The target was a bacterial 5'-deoxynucleotidase: MTDLQKKISFIEETDKLKGVYRRALIKCDNNRRENTAEHSWQVTLMAVVLQDYANKSIDITKVMKMLLIHDIVEIYAGDTFAFDSHAILAEQNAKELEALEKIFSFLPDEDAKMYKNLWLEFEENKTAEAKFSKAIERVAPLFQNMQNNGGSWTAYGEIPKEKVLKRNEGLKEIAPKLWEYVVEQVNIAVSRGWLI

The starting binder was a nanobody, numbered sequentially like the target: EVQLVESGGGLVKPGGSLRLSCAASGFLLDDANVAWFRQAPGKEREFVSAIIGRDDIYYADSVKGRFTISRDNAKNSLYLQMNSLRAEDTAVYYCAAEFNIGDDSDPDDYTHYWGQGTLVTVSS

Predicted starting complex, target first:
Amino acid sequence: MTDLQKKISFIEETDKLKGVYRRALIKCDNNRRENTAEHSWQVTLMAVVLQDYANKSIDITKVMKMLLIHDIVEIYAGDTFAFDSHAILAEQNAKELEALEKIFSFLPDEDAKMYKNLWLEFEENKTAEAKFSKAIERVAPLFQNMQNNGGSWTAYGEIPKEKVLKRNEGLKEIAPKLWEYVVEQVNIAVSRGWLI
Amino acid sequence: EVQLVESGGGLVKPGGSLRLSCAASGFLLDDANVAWFRQAPGKEREFVSAIIGRDDIYYADSVKGRFTISRDNAKNSLYLQMNSLRAEDTAVYYCAAEFNIGDDSDPDDYTHYWGQGTLVTVSS
Repeated sequence: MTDLQKKISFIEETDKLKGVYRRALIKCDNNRRENTAEHSWQVTLMAVVLQDYANKSIDITKVMKMLLIHDIVEIYAGDTFAFDSHAILAEQNAKELEALEKIFSFLPDEDAKMYKNLWLEFEENKTAEAKFSKAIERVAPLFQNMQNNGGSWTAYGEIPKEKVLKRNEGLKEIAPKLWEYVVEQVNIAVSRGWLI
Repeated sequence: EVQLVESGGGLVKPGGSLRLSCAASGFLLDDANVAWFRQAPGKEREFVSAIIGRDDIYYADSVKGRFTISRDNAKNSLYLQMNSLRAEDTAVYYCAAEFNIGDDSDPDDYTHYWGQGTLVTVSS
């Protein structure tokens, strides 16, 4: 197969992300469930729009690539099980690595290595680009919930504000003004009964 | 409000069978990751089995081939069929559920709910 044919095959395979559904609800579309492809699009757009709030120099093109592919393993890998079980976590990590190898093997070898490294960089969360990308990814549900009467927070009941603050604490380091906004929004959500 | 109530524990001889049930209220099991854990006296709580998402099923190595997890969405209930029971299976068995507050895979973003447990004793 030519390099072009390999790249087209990859593009065709990524179409499957449009059929992977998340729990987040799309207010303006009758509360239908968000799919992973539109999620990846929106968090990438958020990073572009909010890039000036990063307090370190970041390569925005790298951030965009990272966010476009960060959930690509969901084409093949299932949800994570978050209970403190090393056995399940090891099996899920193996499934994610298998999925990562499978999806990027559609590409020419040089491209596959580059995208695998971007995915791994996002997961390791050590570079400024990874920290900004992760922080943007993690804050997105707050924006969705604040505009949707608490959204998933109220759908599943008694969510402590401390969990939402801890989830987003990476913003303190990489985007302090966004962190201040998050703290204000969380306090508003508590006053409205959406968080406790 | 989320509530999980286990039943079906008891005393059974080695090689016997028991079926544990967990009735869920306040959420649909279909929307949660659900699991069975157990805690033997003097030991840490350990994973037994889980259903992740709609149909990803996992078992601890110690129970593979002997235990079967299942879910009945019409009754909003989780089950654990335990066959070929051994003395080592003696424990309090807990039903558990988790919900993702951020719609991602980070363990810190889940809220966890536990049942009160049901005692299984395997003894001659």

All structures and outcomes were computed rather than measured, so every effect on binding is a prediction.

The first mutant, I52V, shortened a CDR2 residue that rested on target Asp79 and Phe81. Introduced into the binder, it conserved predicted affinity. Valine reached the same partners, suggesting that the extra carbon was dispensable. The starting design remained the incumbent, the best so far and the parent of each mutant until displaced.

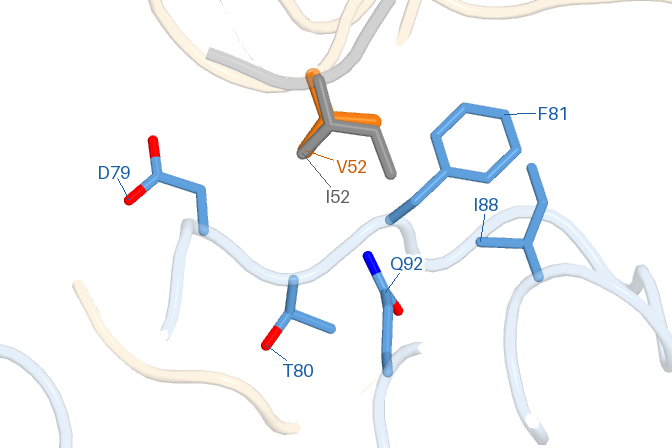
I52V is shown near target Asp79 and Phe81, with the old side chain gray, the new one orange and target residues blue. In every panel, a dashed line is a polar contact in that particular model; only those that persist from model to model count as bonds in the text.

P107D replaced a CDR3 proline that lay against target Ala82. After this change, the modelled binder held on about as tightly as the incumbent. Aspartate found no stable partner, so the proline's contact probably mattered little.

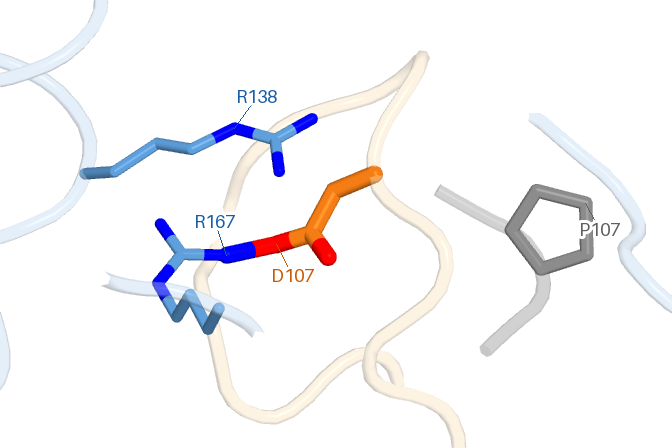
P107D is shown near target Arg138 and Arg167, with the old binder overlaid on the new pose.

N33D put a charge on a CDR1 residue that hydrogen-bonded to the backbone of target Thr80. When it was introduced, looser binding was predicted. The mutant could not be placed reliably, but the loss of asparagine's hydrogen-bond donor was a plausible cause.

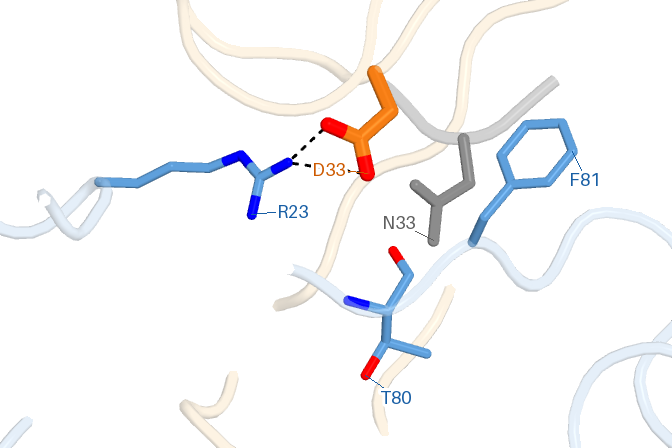
N33D is shown with target Arg23, Thr80 and Phe81.

D31G removed the side chain of a CDR1 residue whose backbone hydrogen-bonded to target Arg23. Predicted binding went up, and this mutant became the incumbent. The backbone bond survived, binder Phe99 gained contacts with target Arg23 and Ile159, and binder Val2 reached target Glu158, although binder Asp103 lost its salt bridge to target Arg22. Removing the acid may have let the neighbouring loops settle better.

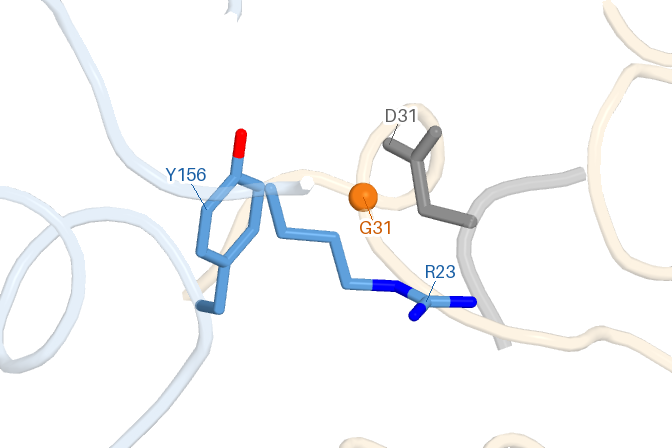
D31G is shown with target Arg23 and Tyr156.

F27I+F99D replaced two binder rings: Phe27 in CDR1, which met target Tyr156 and Gly157, and Phe99 in CDR3, which met target Arg23, Ser152, Tyr156 and Ile159. Compared with the incumbent, the pair was predicted to reduce affinity. Ile27 only grazed Tyr156, while Asp99 kept that contact and formed a salt bridge with Arg23. The ion pair apparently could not repay the lost packing, though neither change could be blamed alone.

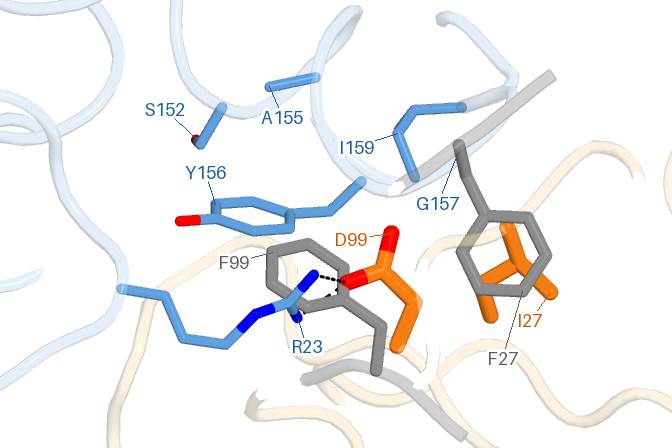
F27I+F99D is shown with target Arg23, Ser152, Tyr156 and Ile159.

G31Y placed a ring where the incumbent offered only a backbone bond to target Arg23. Per the model, it probably left recognition intact, and glycine was retained. Tyrosine kept the bond and lay against target Leu25, Ala155 and Tyr156, but binder Phe99 lost the contacts gained with D31G. Since such different residues fared alike, the earlier benefit probably came from losing aspartate rather than from glycine's flexibility.

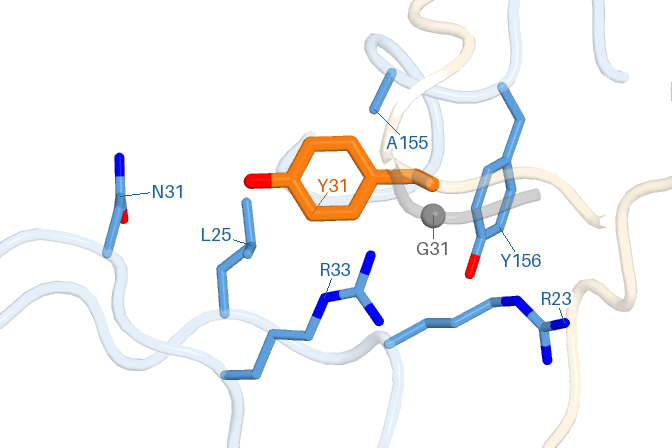
G31Y is shown with target Arg23, Leu25, Ala155 and Tyr156.

Y113F took the hydroxyl from a CDR3 residue that skimmed the target from Tyr156 to Ile159. In the binder, it gave much the same computed affinity and was not kept. Phenylalanine likewise made only glancing contacts, suggesting that the hydroxyl contributed little in this incumbent.

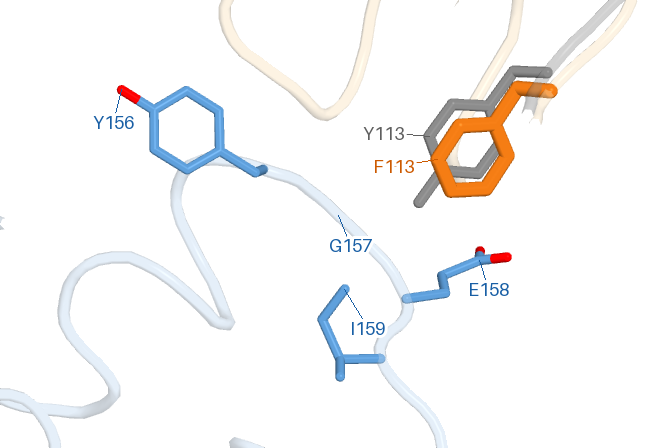
Y113F is shown with target Tyr156, Gly157, Glu158 and Ile159.

G31D+F99E restored aspartate at the backbone bond to target Arg23 and replaced the ring lying among target Arg23, Ser152, Tyr156 and Ile159. Afterwards, the binder was expected to hold on far more loosely than the incumbent, and no dependable bound arrangement emerged. Undoing a favourable change and trading ring packing for an acid could both have contributed.

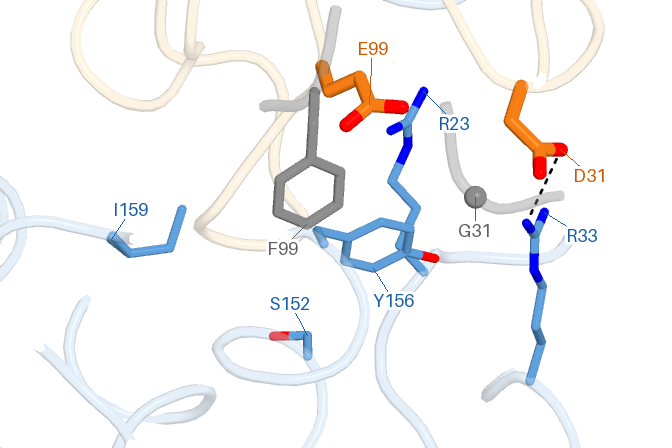
G31D+F99E is shown with target Arg23, Ser152, Tyr156 and Ile159.

E98L altered a CDR3 glutamate that lay along target Phe81, Ala82 and Phe83 and hydrogen-bonded to the backbone of the latter two. With leucine introduced, the model showed much looser binding and no trustworthy placement. Despite its hydrophobic neighbours, this position probably needed to accept bonds from backbone amides, which leucine cannot do.

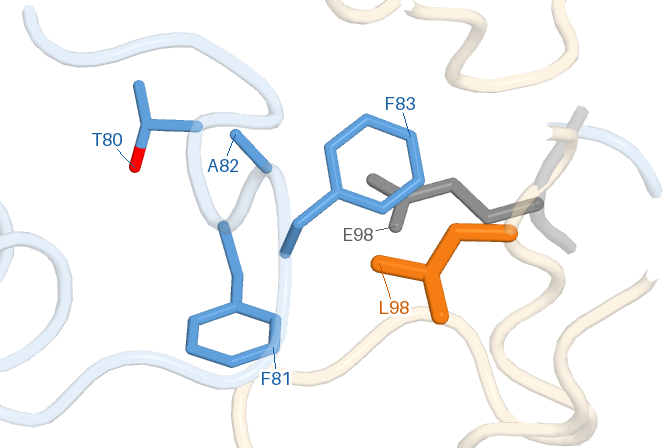
E98L is shown with target Phe81, Ala82 and Phe83.

G102Q added a side chain where CDR3 brushed target Arg22 and Arg167. Computed binding went down. Glutamine packed against and hydrogen-bonded to Arg167, but binder Ile101 shifted from target Lys163 and Arg167 towards Ser152 and Trp153, and binder Asp108 lost its backbone bond to Lys163. The local gain seemed to come at the expense of the surrounding loop.

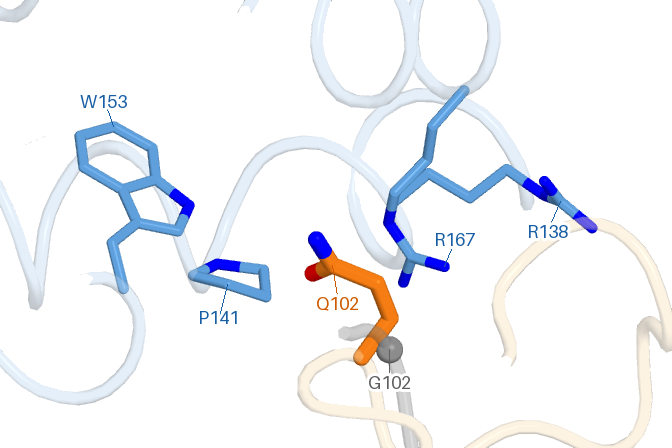
G102Q is shown with target Arg138, Trp153 and Arg167.

G26I+A35R enlarged two CDR1 residues: Gly26, which scarcely reached target Gly157, and Ala35, which sat against target Phe81. Relative to the incumbent, the pair was predicted to reduce affinity sharply, and the bound geometry was uncertain. A long, charged arginine may have fitted poorly against Phe81, but its effect was not isolated.

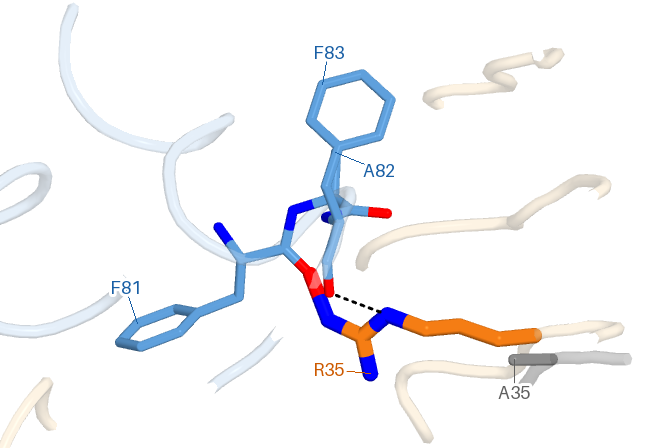
A35R is shown with target Phe81, Ala82 and Phe83.

F99Y added a hydroxyl to the binder ring that touched target Arg23, Ser152, Tyr156 and Ile159. According to the model, it probably enhanced recognition, and it joined D31G in the incumbent. Tyrosine kept those partners and hydrogen-bonded to Ser152; elsewhere, binder Arg54 engaged target Gly19 and Tyr21. Unlike the acids tried here, tyrosine offered a polar group without sacrificing the ring, which likely explained its advantage.

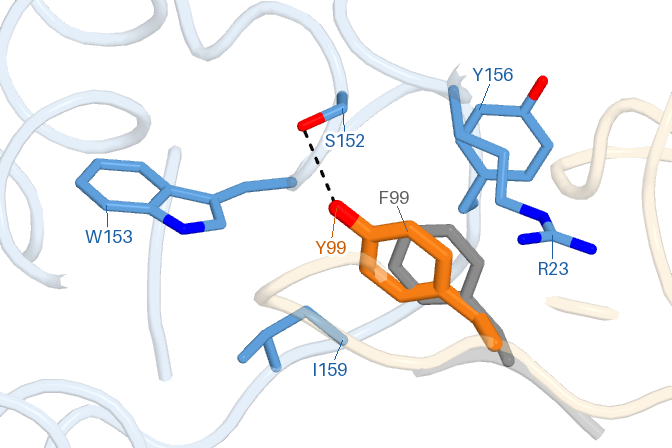
F99Y is shown with target Arg23, Ser152, Tyr156 and Ile159.

I101W enlarged a CDR3 residue nestled among target Ile159, Lys163, Val164 and Arg167. Introduced into the binder, it compromised predicted affinity. Tryptophan touched the same residues, but binder Tyr99 lost contact with Ile159 and binder Glu1 lost its bond to target Glu158. The bulkier side chain may have displaced its neighbours.

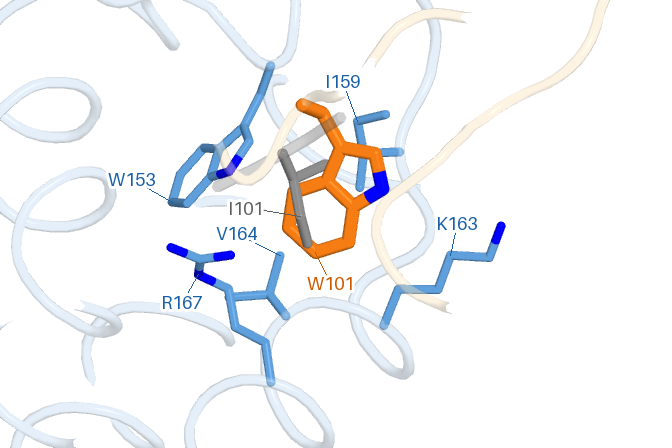
I101W is shown with target Ile159, Lys163, Val164 and Arg167.

D103Y replaced a CDR3 acid that formed salt bridges with target Arg22 and Arg23 and bonded to the latter's backbone. After the change, the modelled binder held on more loosely than the incumbent. Tyrosine merely brushed these arginines, suggesting that this basic patch called for a compact negative charge.

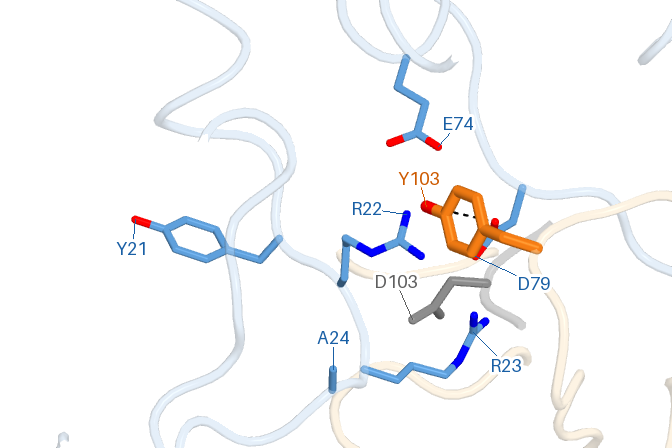
D103Y is shown with target Arg22, Arg23, Glu74 and Asp79.

A97V+E98F changed adjacent binder residues: Ala97 grazed target Phe83, while Glu98 touched target Ala82 and Phe83 and bonded to the Ala82 backbone. When both were introduced, far looser binding was predicted, with no reliable complex. As with E98L, loss of the hydrogen-bond acceptor was a likely cause, although valine may have added to the cost.

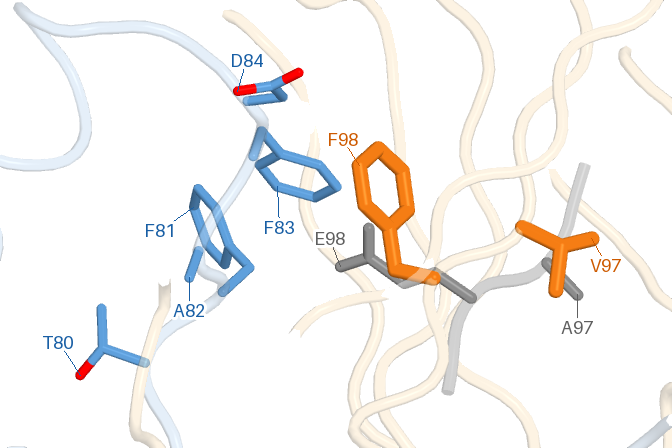
A97V+E98F is shown with target Phe81, Ala82 and Phe83.

R54D+S105G reversed the charge of a CDR2 arginine that touched target Tyr21 and bonded to the Gly19 backbone, and trimmed a CDR3 serine in faint contact with target Thr80, Leu89 and Glu96. Predicted binding rose, and both changes entered the incumbent. Asp54 formed a salt bridge with target Arg33, while Gly105 remained marginal. Arg54 had lain near Arg33 in the starting design, so replacing repulsion with attraction was a plausible reason, though neither change was tested alone.

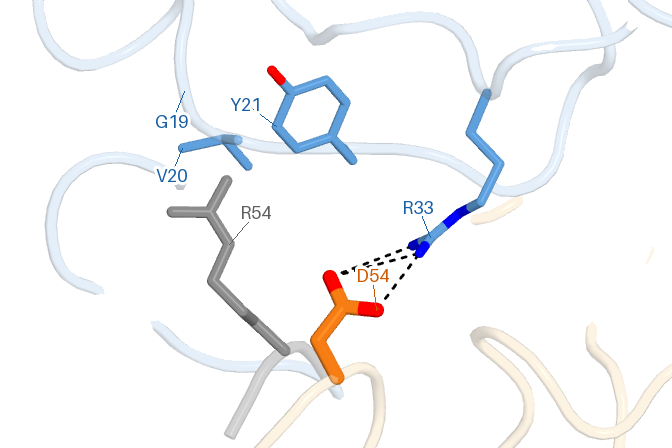
R54D is shown with target Gly19, Tyr21 and Arg33.

L28G stripped a CDR1 leucine that rested on target Ala155 and Tyr156 and shared a backbone hydrogen bond with Ala155. Against the incumbent, it was predicted to reduce affinity greatly. The bond persisted, but the packing vanished, and binder Asp30 and Ala32 also lost their contacts with Tyr156. Leucine appeared to anchor this stretch of the loop.

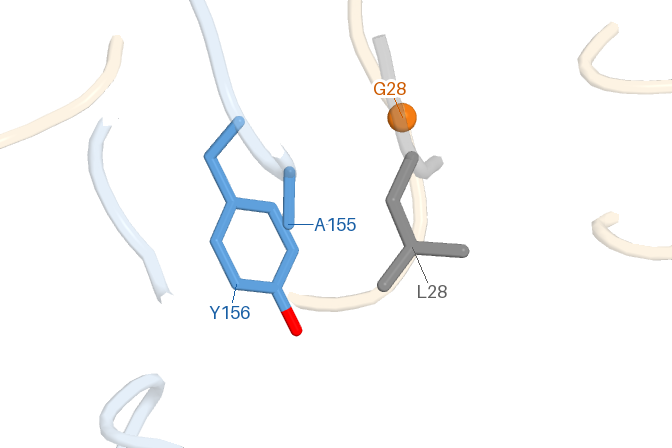
L28G is shown with target Ala155 and Tyr156.

The best design, D31G+R54D+F99Y+S105G, was predicted to bind far better than the start, with moderate confidence in its modelled interface: EVQLVESGGGLVKPGGSLRLSCAASGFLLDGANVAWFRQAPGKEREFVSAIIGDDDIYYADSVKGRFTISRDNAKNSLYLQMNSLRAEDTAVYYCAAEYNIGDDGDPDDYTHYWGQGTLVTVSS

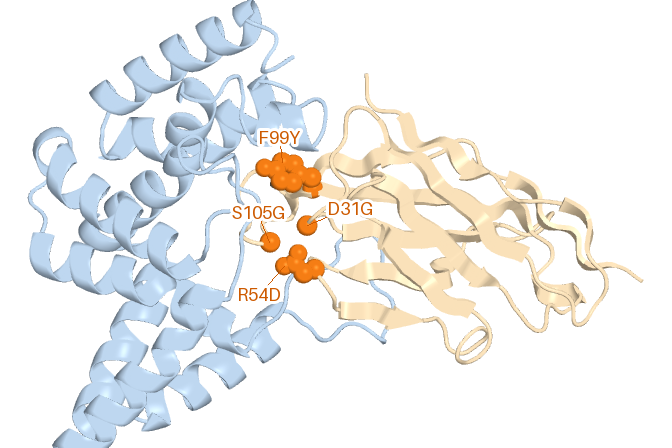
The final complex is shown with the target pale blue, the binder pale orange and side chains that differ from the start as orange spheres.

Overall, the predictions favoured a binder that engaged three regions of the target. At the target's Thr80 to Phe83 loop, they favoured binder Asn33 and Glu98 as hydrogen-bond partners for the backbone, amid nonpolar packing from Ala35, Ile52 or Val52, and the untested framework rings Phe37, Phe47 and Trp114. Along the target's Ser152 to Arg167 stretch, they favoured fitted packing from binder Leu28, Ile101 and a ring at position 99, preferably tyrosine. Opposite the target's arginines, they favoured acids: binder Asp103 by Arg22 and Arg23, and probably Asp54 by Arg33. Binder Asp104, Asp106 and Asp109 also paired with the target's Arg138 and Arg167 patch but were never varied.

Acids were not welcome everywhere, however, faring poorly at binder positions 31 and 33 and, in paired changes, at 99. The predictions also argued against hydrophobic replacements for Glu98, removal of the Leu28 side chain, and extra bulk at positions 101, 102 and possibly 35.